Q: The target is a signal transduction protein from Nitrospirales, with this sequence: MVRVEQLMTRELACVEFTQAVSVAANMMRIRKIGSLLVKRGDELVGIVTESDIVRKVVAFHFPSEFIQVGDIMSSPIVSIDESDSIFEAAGIMQAAHTRHLVVGNESHVFGMLSVRDLLSPVAKDEL

The starting design is a 93-residue minibinder: SEPTEEHKRQMEPIYQKLVKAGKKSARTGESADAELAALLEEVLGLFSDDIAKKLIQLSMIRVINTLDSAEPETRAIAKLLRQLMRGVRRAEQ

Here is the predicted structure of the unmutated complex.
């Protein structure tokens, strides 16, 4: 059984929901990560991804400094436990119509899991 | 500061005029420069520069959430929003 913790992305970074998309994009570039946790103060409120930026900002030719992360983020957060199977993760993604899960909970985030993570050779053997 | 509900109510007819101008421009190929100039004057007459920028940002989000970026009408509307923001920023200086 392949568990979520075996495939999750452990490299995490946060951005405040009022920060510009340009700041988020630069953070993704510098840290070499494709998604960020979005916070409002101490509260985890969403996830923003490179796909969000491409589809919701660049595709409309809007300047990234005029759009806030909170305006384009995926919300609310959908979570899963790190010990759950990737089969359960795929089911939750499908049921919630989301391509990303927070691994853990609002108090303790261990990682993030994406649909892309489920395409790995290890995941394909189980799914 | 943040736009009030009254600010948003005042912006609604401006947004609808902008949408109409964009759709017309996409359909006819004609410039919307006269419409844009009039909309800019309305915005600057009704709102402080800071509130105007925030209302235009909200309008951009509205376009993202309600329109298809691949459609020519959407591209024309988005272009007018960019130009309107540019005009407000230039007037601010």
């Amino acid at each position: 059984m392949v568990r979520v913790e075996q495939l999750m992305t452990r490299e995490l970074a946060c951005v405040e929901f009022t920060q510009a998309v340009s700041v988020a994009a630069n953070m993704m570039r510098i840290r070499k990560i494709g998604s960020l946790l979005v916070k409002r103060g101490d509260e985890l409120v969403g996830i923003v991804t490179e796909s969000d930026i491409v589809r919701k900002v660049v595709a409309f030719h809007f300047p990234s400094e005029f759009i806030q992360v909170g305006d384009i983020m995926s919300s609310p957060i959908v979570s899963i436990d790190e010990s759950d199977s990737i089969f359960e993760a795929a089911g939750i993604m499908q049921a919630a119509h989301t391509r990303h899960l927070v691994v853990g909970n609002e108090s303790h985030v261990f990682g993030m899991l994406s649909v892309r993570d489920l395409l790995s050779p290890v995941a394909k053997d189980e799914l | 500061s943040e736009p009030t509900e009254e600010h948003k109510r005042q912006m609604e007819p401006i947004y609808q005029k902008l949408v109409k101008a964009g759709k017309k421009s996409a359909r006819t190929g004609e410039s919307a420069d006269a419409e844009l100039a009039a909309l800019l004057e309305e915005v600057l007459g009704l709102f402080s520069d800071d509130i105007a920028k925030k209302l235009i940002q909200l309008s951009m989000i509205r376009v993202i959430n309600t329109l298809d970026s691949a459609e020519p009408e959407t591209r024309a509307i988005a272009k007018l929003l960019r130009q309107l923001m540019r005009g407000v920023r230039r007037a601010e200086q």

Where do they meet?

A: Binder helices 3 and 4 and the loop between them cover a target patch running from K56 to D71. It includes three phenylalanines, F60, F62 and F66, along with A59, H61, P63 and I67. All structures and binding effects here are computed, not measured, and may be mistaken.

Q: The first round is I61->R, in binder helix 3, where the isoleucine rests against target I67 and D71. What happens to binding?

A: It likely goes down, so the starting design remains the incumbent, the best so far. The variant has no reliably predicted pose. Arginine could in principle pair with target D71, but that apparently does not make up for losing a compact hydrophobic side chain.

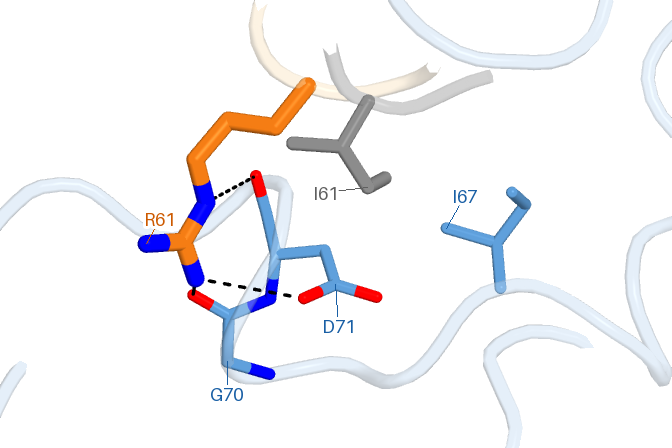
I61->R is shown with the old side chain in gray, the new one in orange, and target I67, G70 and D71 in blue. These views use one predicted model apiece and draw its polar contacts as dashes; the description keeps to bonds found in a majority of the models.

Q: Binder I64, also in helix 3, touches target K56, F60 and F62. Is I64->W a neutral change?

A: No, it is predicted to be detrimental, and isoleucine stays. How this variant would dock is uncertain. Tryptophan is hydrophobic too, but its double ring may be too large for the space beside the phenylalanines.

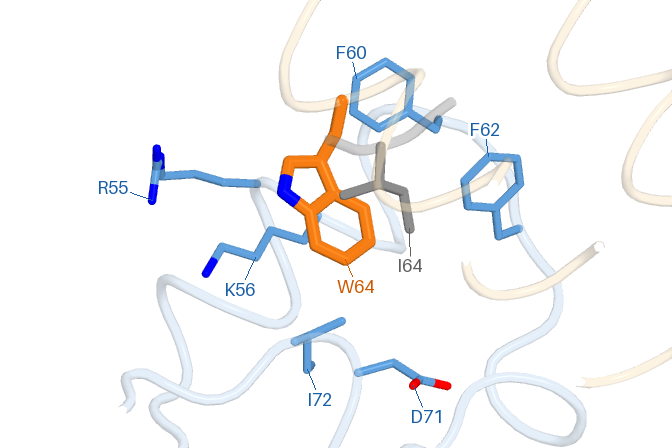
I64->W is shown among target residues including K56, F60 and F62.

Q: In the binder's loop, S69 lies against target A59 and F60. Which direction does binding move with S69->P?

A: Upward, by prediction, making this the new incumbent. Proline touches the same two residues, while target F66 gains a contact with binder R86 and loses one with binder Q57. The proline ring may stiffen the loop and offer a less polar surface to its nonpolar neighbours.

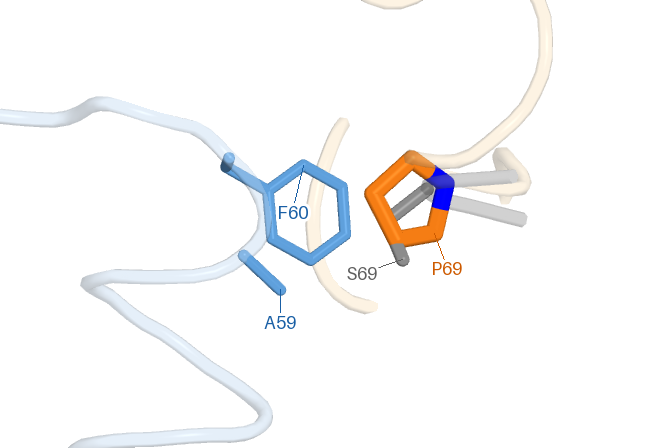
S69->P is shown beside target A59 and F60.

Q: With P69 carried forward, would I64->Y help or hurt, replacing the isoleucine that meets target K56, F60 and F62?

A: It is expected to hurt badly and is dropped. No dependable bound arrangement emerges. A long, flat ring with a polar tip probably fits poorly where the branched isoleucine sits.

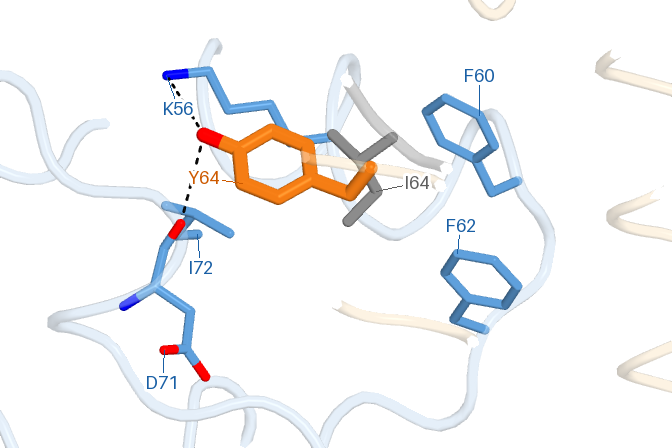
I64->Y is shown with target K56, F60, F62, D71 and I72.

Q: I64->E puts an acid at that same spot by target K56, F60 and F62. Where does it land relative to the incumbent?

A: Far below it in the predictions, with no trustworthy pose. A salt bridge to target K56 is conceivable, but burying a charge against two phenylalanines likely costs more than it could return.

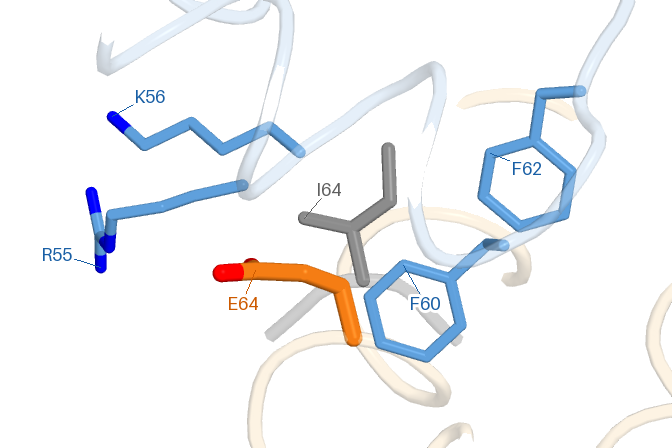
I64->E is shown with target R55, K56, F60 and F62.

Q: Over in binder helix 4, T74 leans on target F60. What happens to binding in the T74->M variant?

A: It likely falls sharply, so threonine stays. The modelled placement is too uncertain to give new contacts. Perhaps the binder sits too close to target F60 here to accommodate a long side chain.

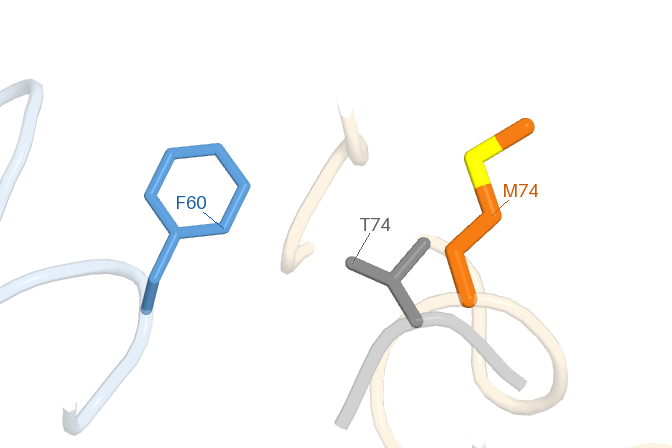
T74->M is shown near target F60, with the variant laid onto the earlier design's pose.

Q: One turn along, binder A78 contacts target F62. Is A78->M neutral as far as binding goes?

A: No, it is predicted to be strongly detrimental, and alanine is kept. The binder cannot be placed with confidence. Alanine's lone methyl group probably lets target F62 nestle against helix 4, where methionine would get in the way.

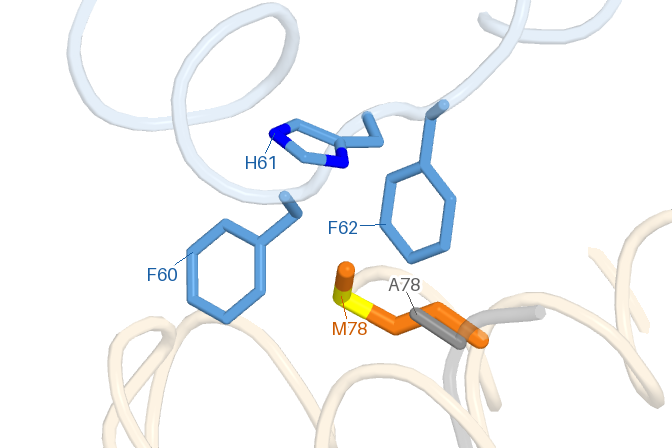
A78->M is shown with target F60, H61 and F62.

Q: Which direction does binding move with I64->K, trading isoleucine's packing against target K56, F60 and F62 for a positive charge?

A: Steeply downward, as computed, and the incumbent stands. No convincing complex is predicted. Lysine would bring its charge into hydrophobic surroundings and close to target K56, and both are plausibly unfavorable.

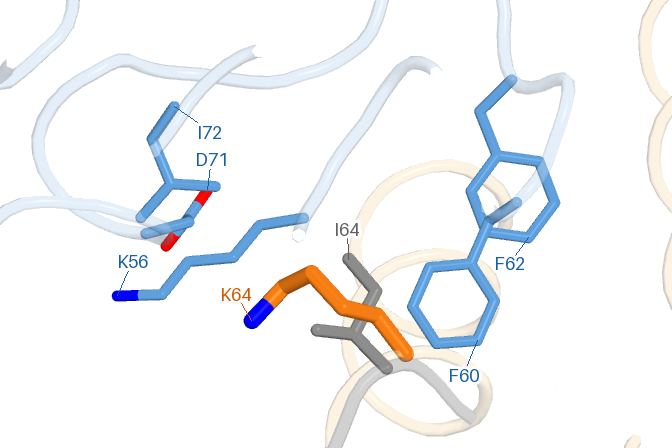
I64->K is shown with target K56, F60, F62, D71 and I72.

Q: The next round repeats I64->W, now with binder P69 present. Would it help or hurt at that contact with target K56, F60 and F62?

A: The prediction is that it hurts greatly, again leaving the pose unresolved. The altered loop does not seem to make room for tryptophan, and isoleucine remains.

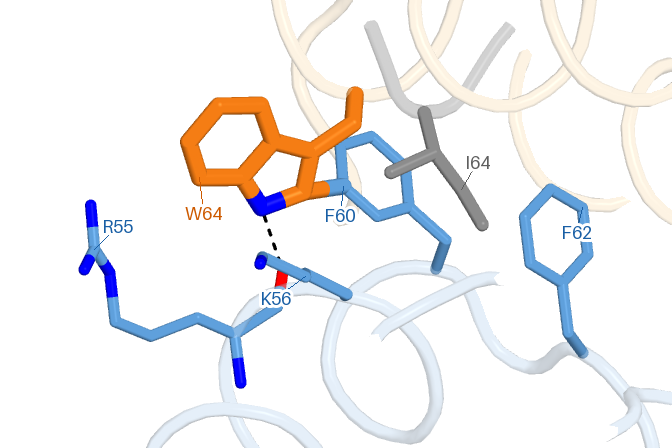
I64->W is shown with target R55, K56, F60 and F62.

Q: In the incumbent, R82 of helix 4 hydrogen-bonds to the backbone of target H61 and lies against H61 and P63. Where does R82->V land?

A: Far above the incumbent in predicted binding, so it takes over. Valine sits against target F62 and P63. Binder Q57 gains a hydrogen bond to the backbone of target F66, binder R75 meets target H61, and binder L81 leaves target F62. A short, branched side chain probably suits this nonpolar spot and lets both helices settle, outweighing the lost hydrogen bond.

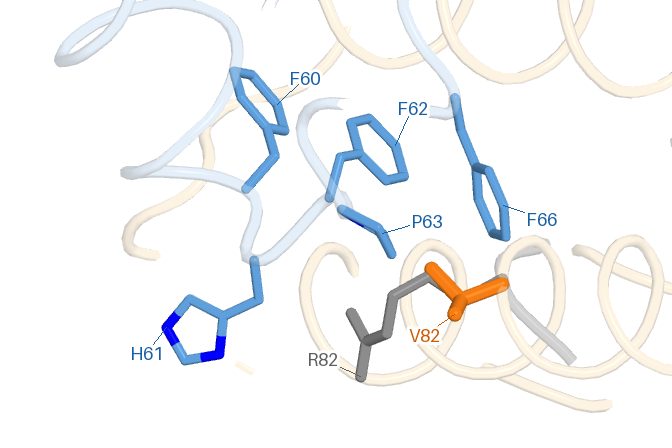
R82->V is shown with target F60, H61, F62, P63 and F66.

Q: With P69 and V82 in the binder, what happens if I64->Y again replaces the isoleucine facing target K56, F60 and F62?

A: Binding likely drops a long way, and the substitution is discarded. Here tyrosine has a modelled pose, touching target K56, F60 and I72 and hydrogen-bonding to the backbone of D71. It misses target F62, however, and binder I61 loses target I67. The new contacts apparently cannot replace isoleucine's fit against both phenylalanines.

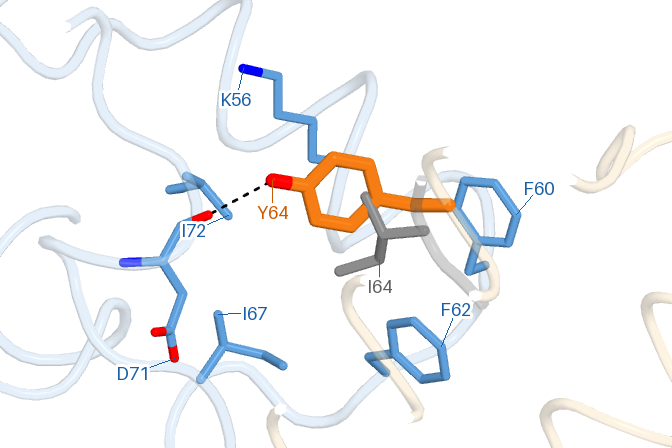
I64->Y is shown with target K56, F60, F62, I67, D71 and I72.

Q: Binder R86, in helix 4, rests on target F66. Is the charge reversal R86->E a neutral change?

A: Yes, it is predicted to be about neutral, so the incumbent keeps arginine. Glutamate also touches target F66, suggesting that this contact uses the side chain's carbon stem and depends little on charge.

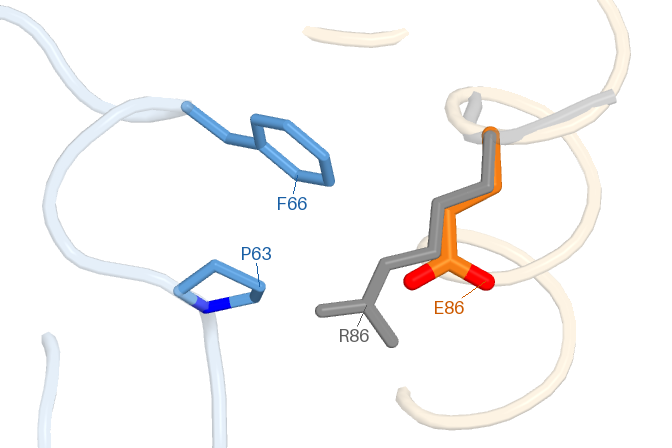
R86->E is shown beside target P63 and F66.

Q: Which direction does binding move with V82->H, given the valine's contacts with target F62 and P63?

A: Sharply downward in the predictions, and valine stays. Histidine keeps target P63 but loses F62. Binder L81 regains target F62, while binder R86 parts from target F66. Like arginine, histidine may be too bulky and polar to sit snugly here.

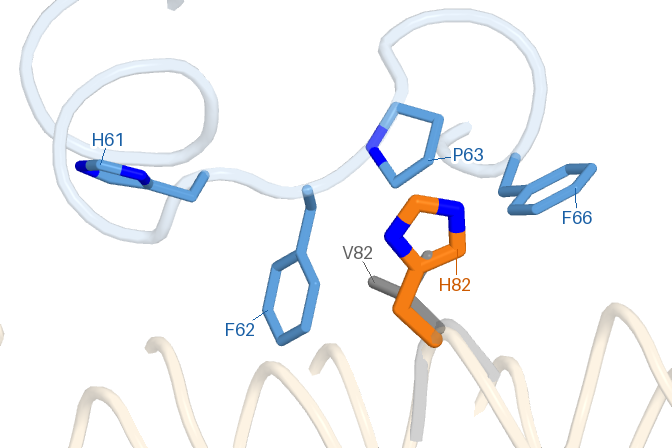
V82->H is shown with target H61, F62, P63 and F66.

Q: L67, in the binder's loop, only grazes target F60. Would L67->A help or hurt?

A: Neither, really, as modelled, and leucine is retained. Alanine also just brushes target F60, and binder V63 loses its contact with target F62 at no evident cost. Position 67 seems too peripheral for the trimming to matter.

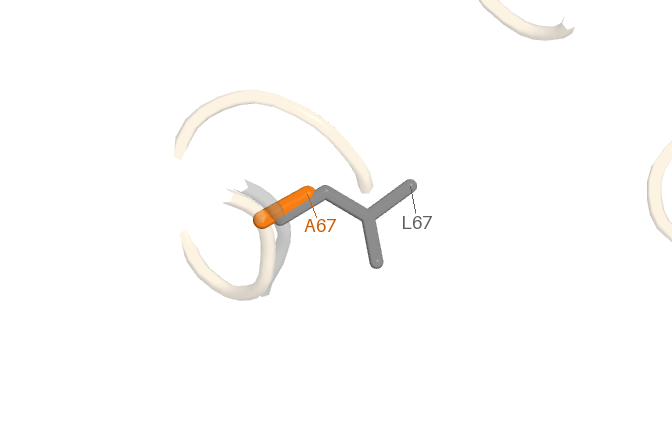
L67->A is shown with no target residue near enough to be drawn.

Q: Binder Q57, in helix 3, hydrogen-bonds to the backbone of target F66. Where does Q57->N land relative to the incumbent?

A: On par, by prediction, so it is not adopted. Asparagine keeps that bond and adds one to target D71, while binder I61 loses target I67. The changes may cancel, or the added bond may be worth little in competition with water.

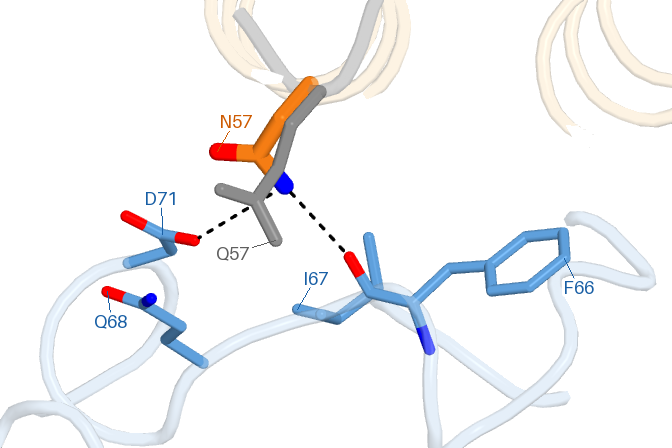
Q57->N is shown with target F66, I67, Q68 and D71.

Q: And what happens to binding with Q57->R, replacing that same glutamine bonded to target F66?

A: It likely goes up, and this variant becomes the incumbent. Arginine gives up the backbone bond, lies along target Q68 and forms a salt bridge with target D71. Its reach and positive charge probably engage that acid better than either neutral amide does.

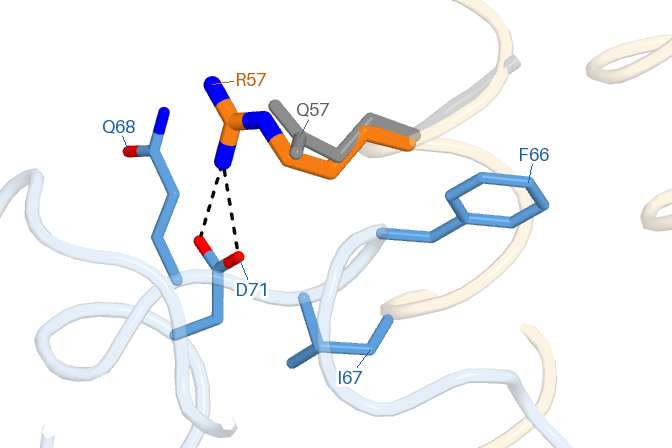
Q57->R is shown with target F66, I67, Q68 and D71.

Q: With R57 carried forward, is V82->T neutral where the valine meets target F62 and P63?

A: Yes, predicted binding is about the same, and valine stays. Threonine touches target P63 and F66, and binder L81 picks up target F62. Threonine has nearly valine's shape, so small size and branching seem to count for more here than being strictly nonpolar.

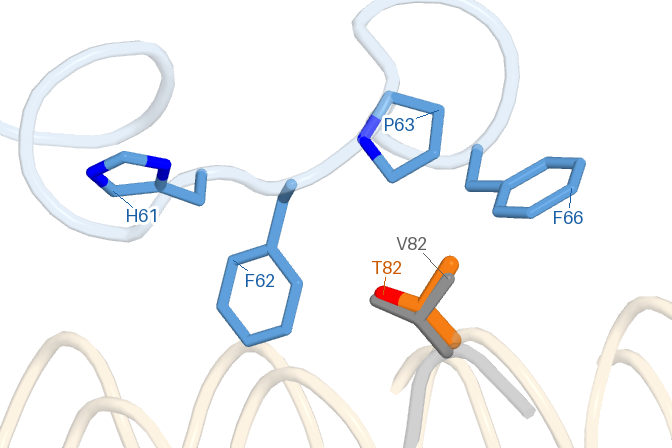
V82->T is shown with target H61, F62, P63 and F66.

Q: Which design comes out best overall?

A: The one carrying S69->P, R82->V and Q57->R. It is predicted to bind far better than the start, with a confidently modelled interface. Its sequence is: SEPTEEHKRQMEPIYQKLVKAGKKSARTGESADAELAALLEEVLGLFSDDIAKKLIRLSMIRVINTLDPAEPETRAIAKLLVQLMRGVRRAEQ

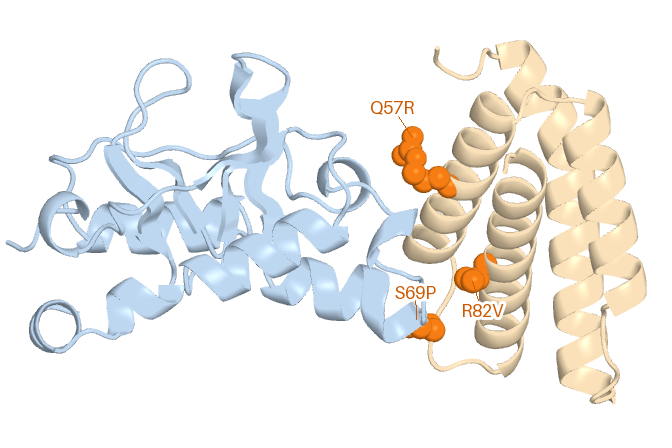
The whole final complex is shown with the target in pale blue, the binder in pale orange, and the side chains that differ from the start as orange spheres.

Q: So what does this target want from a binder?

A: The predictions favor close, mostly hydrophobic packing around target F60, F62 and F66. Binder M60, V63 and I64 supply it from helix 3, and T74, A78, V82 and M85 from helix 4. Binder R86 and R89 also flank target F66, and binder R75 hydrogen-bonds to target H61. The roles of binder positions 60, 63, 75, 85 and 89 rest on modelled contacts alone, since no round varies them.

Among the varied binder positions, the predictions favor isoleucine at 61 and 64, proline at 69, the small threonine and alanine at 74 and 78, and valine or threonine at 82. Charge is favored at 57, where arginine reaches target D71, while 67 tolerates alanine and 86 accepts either charge.

They argue against aromatic or charged side chains at binder position 64, arginine at 61, methionine at 74 or 78, and arginine or histidine at 82. Around the target's phenylalanines, a compact fit appears to be worth more than added bulk or an extra hydrogen bond.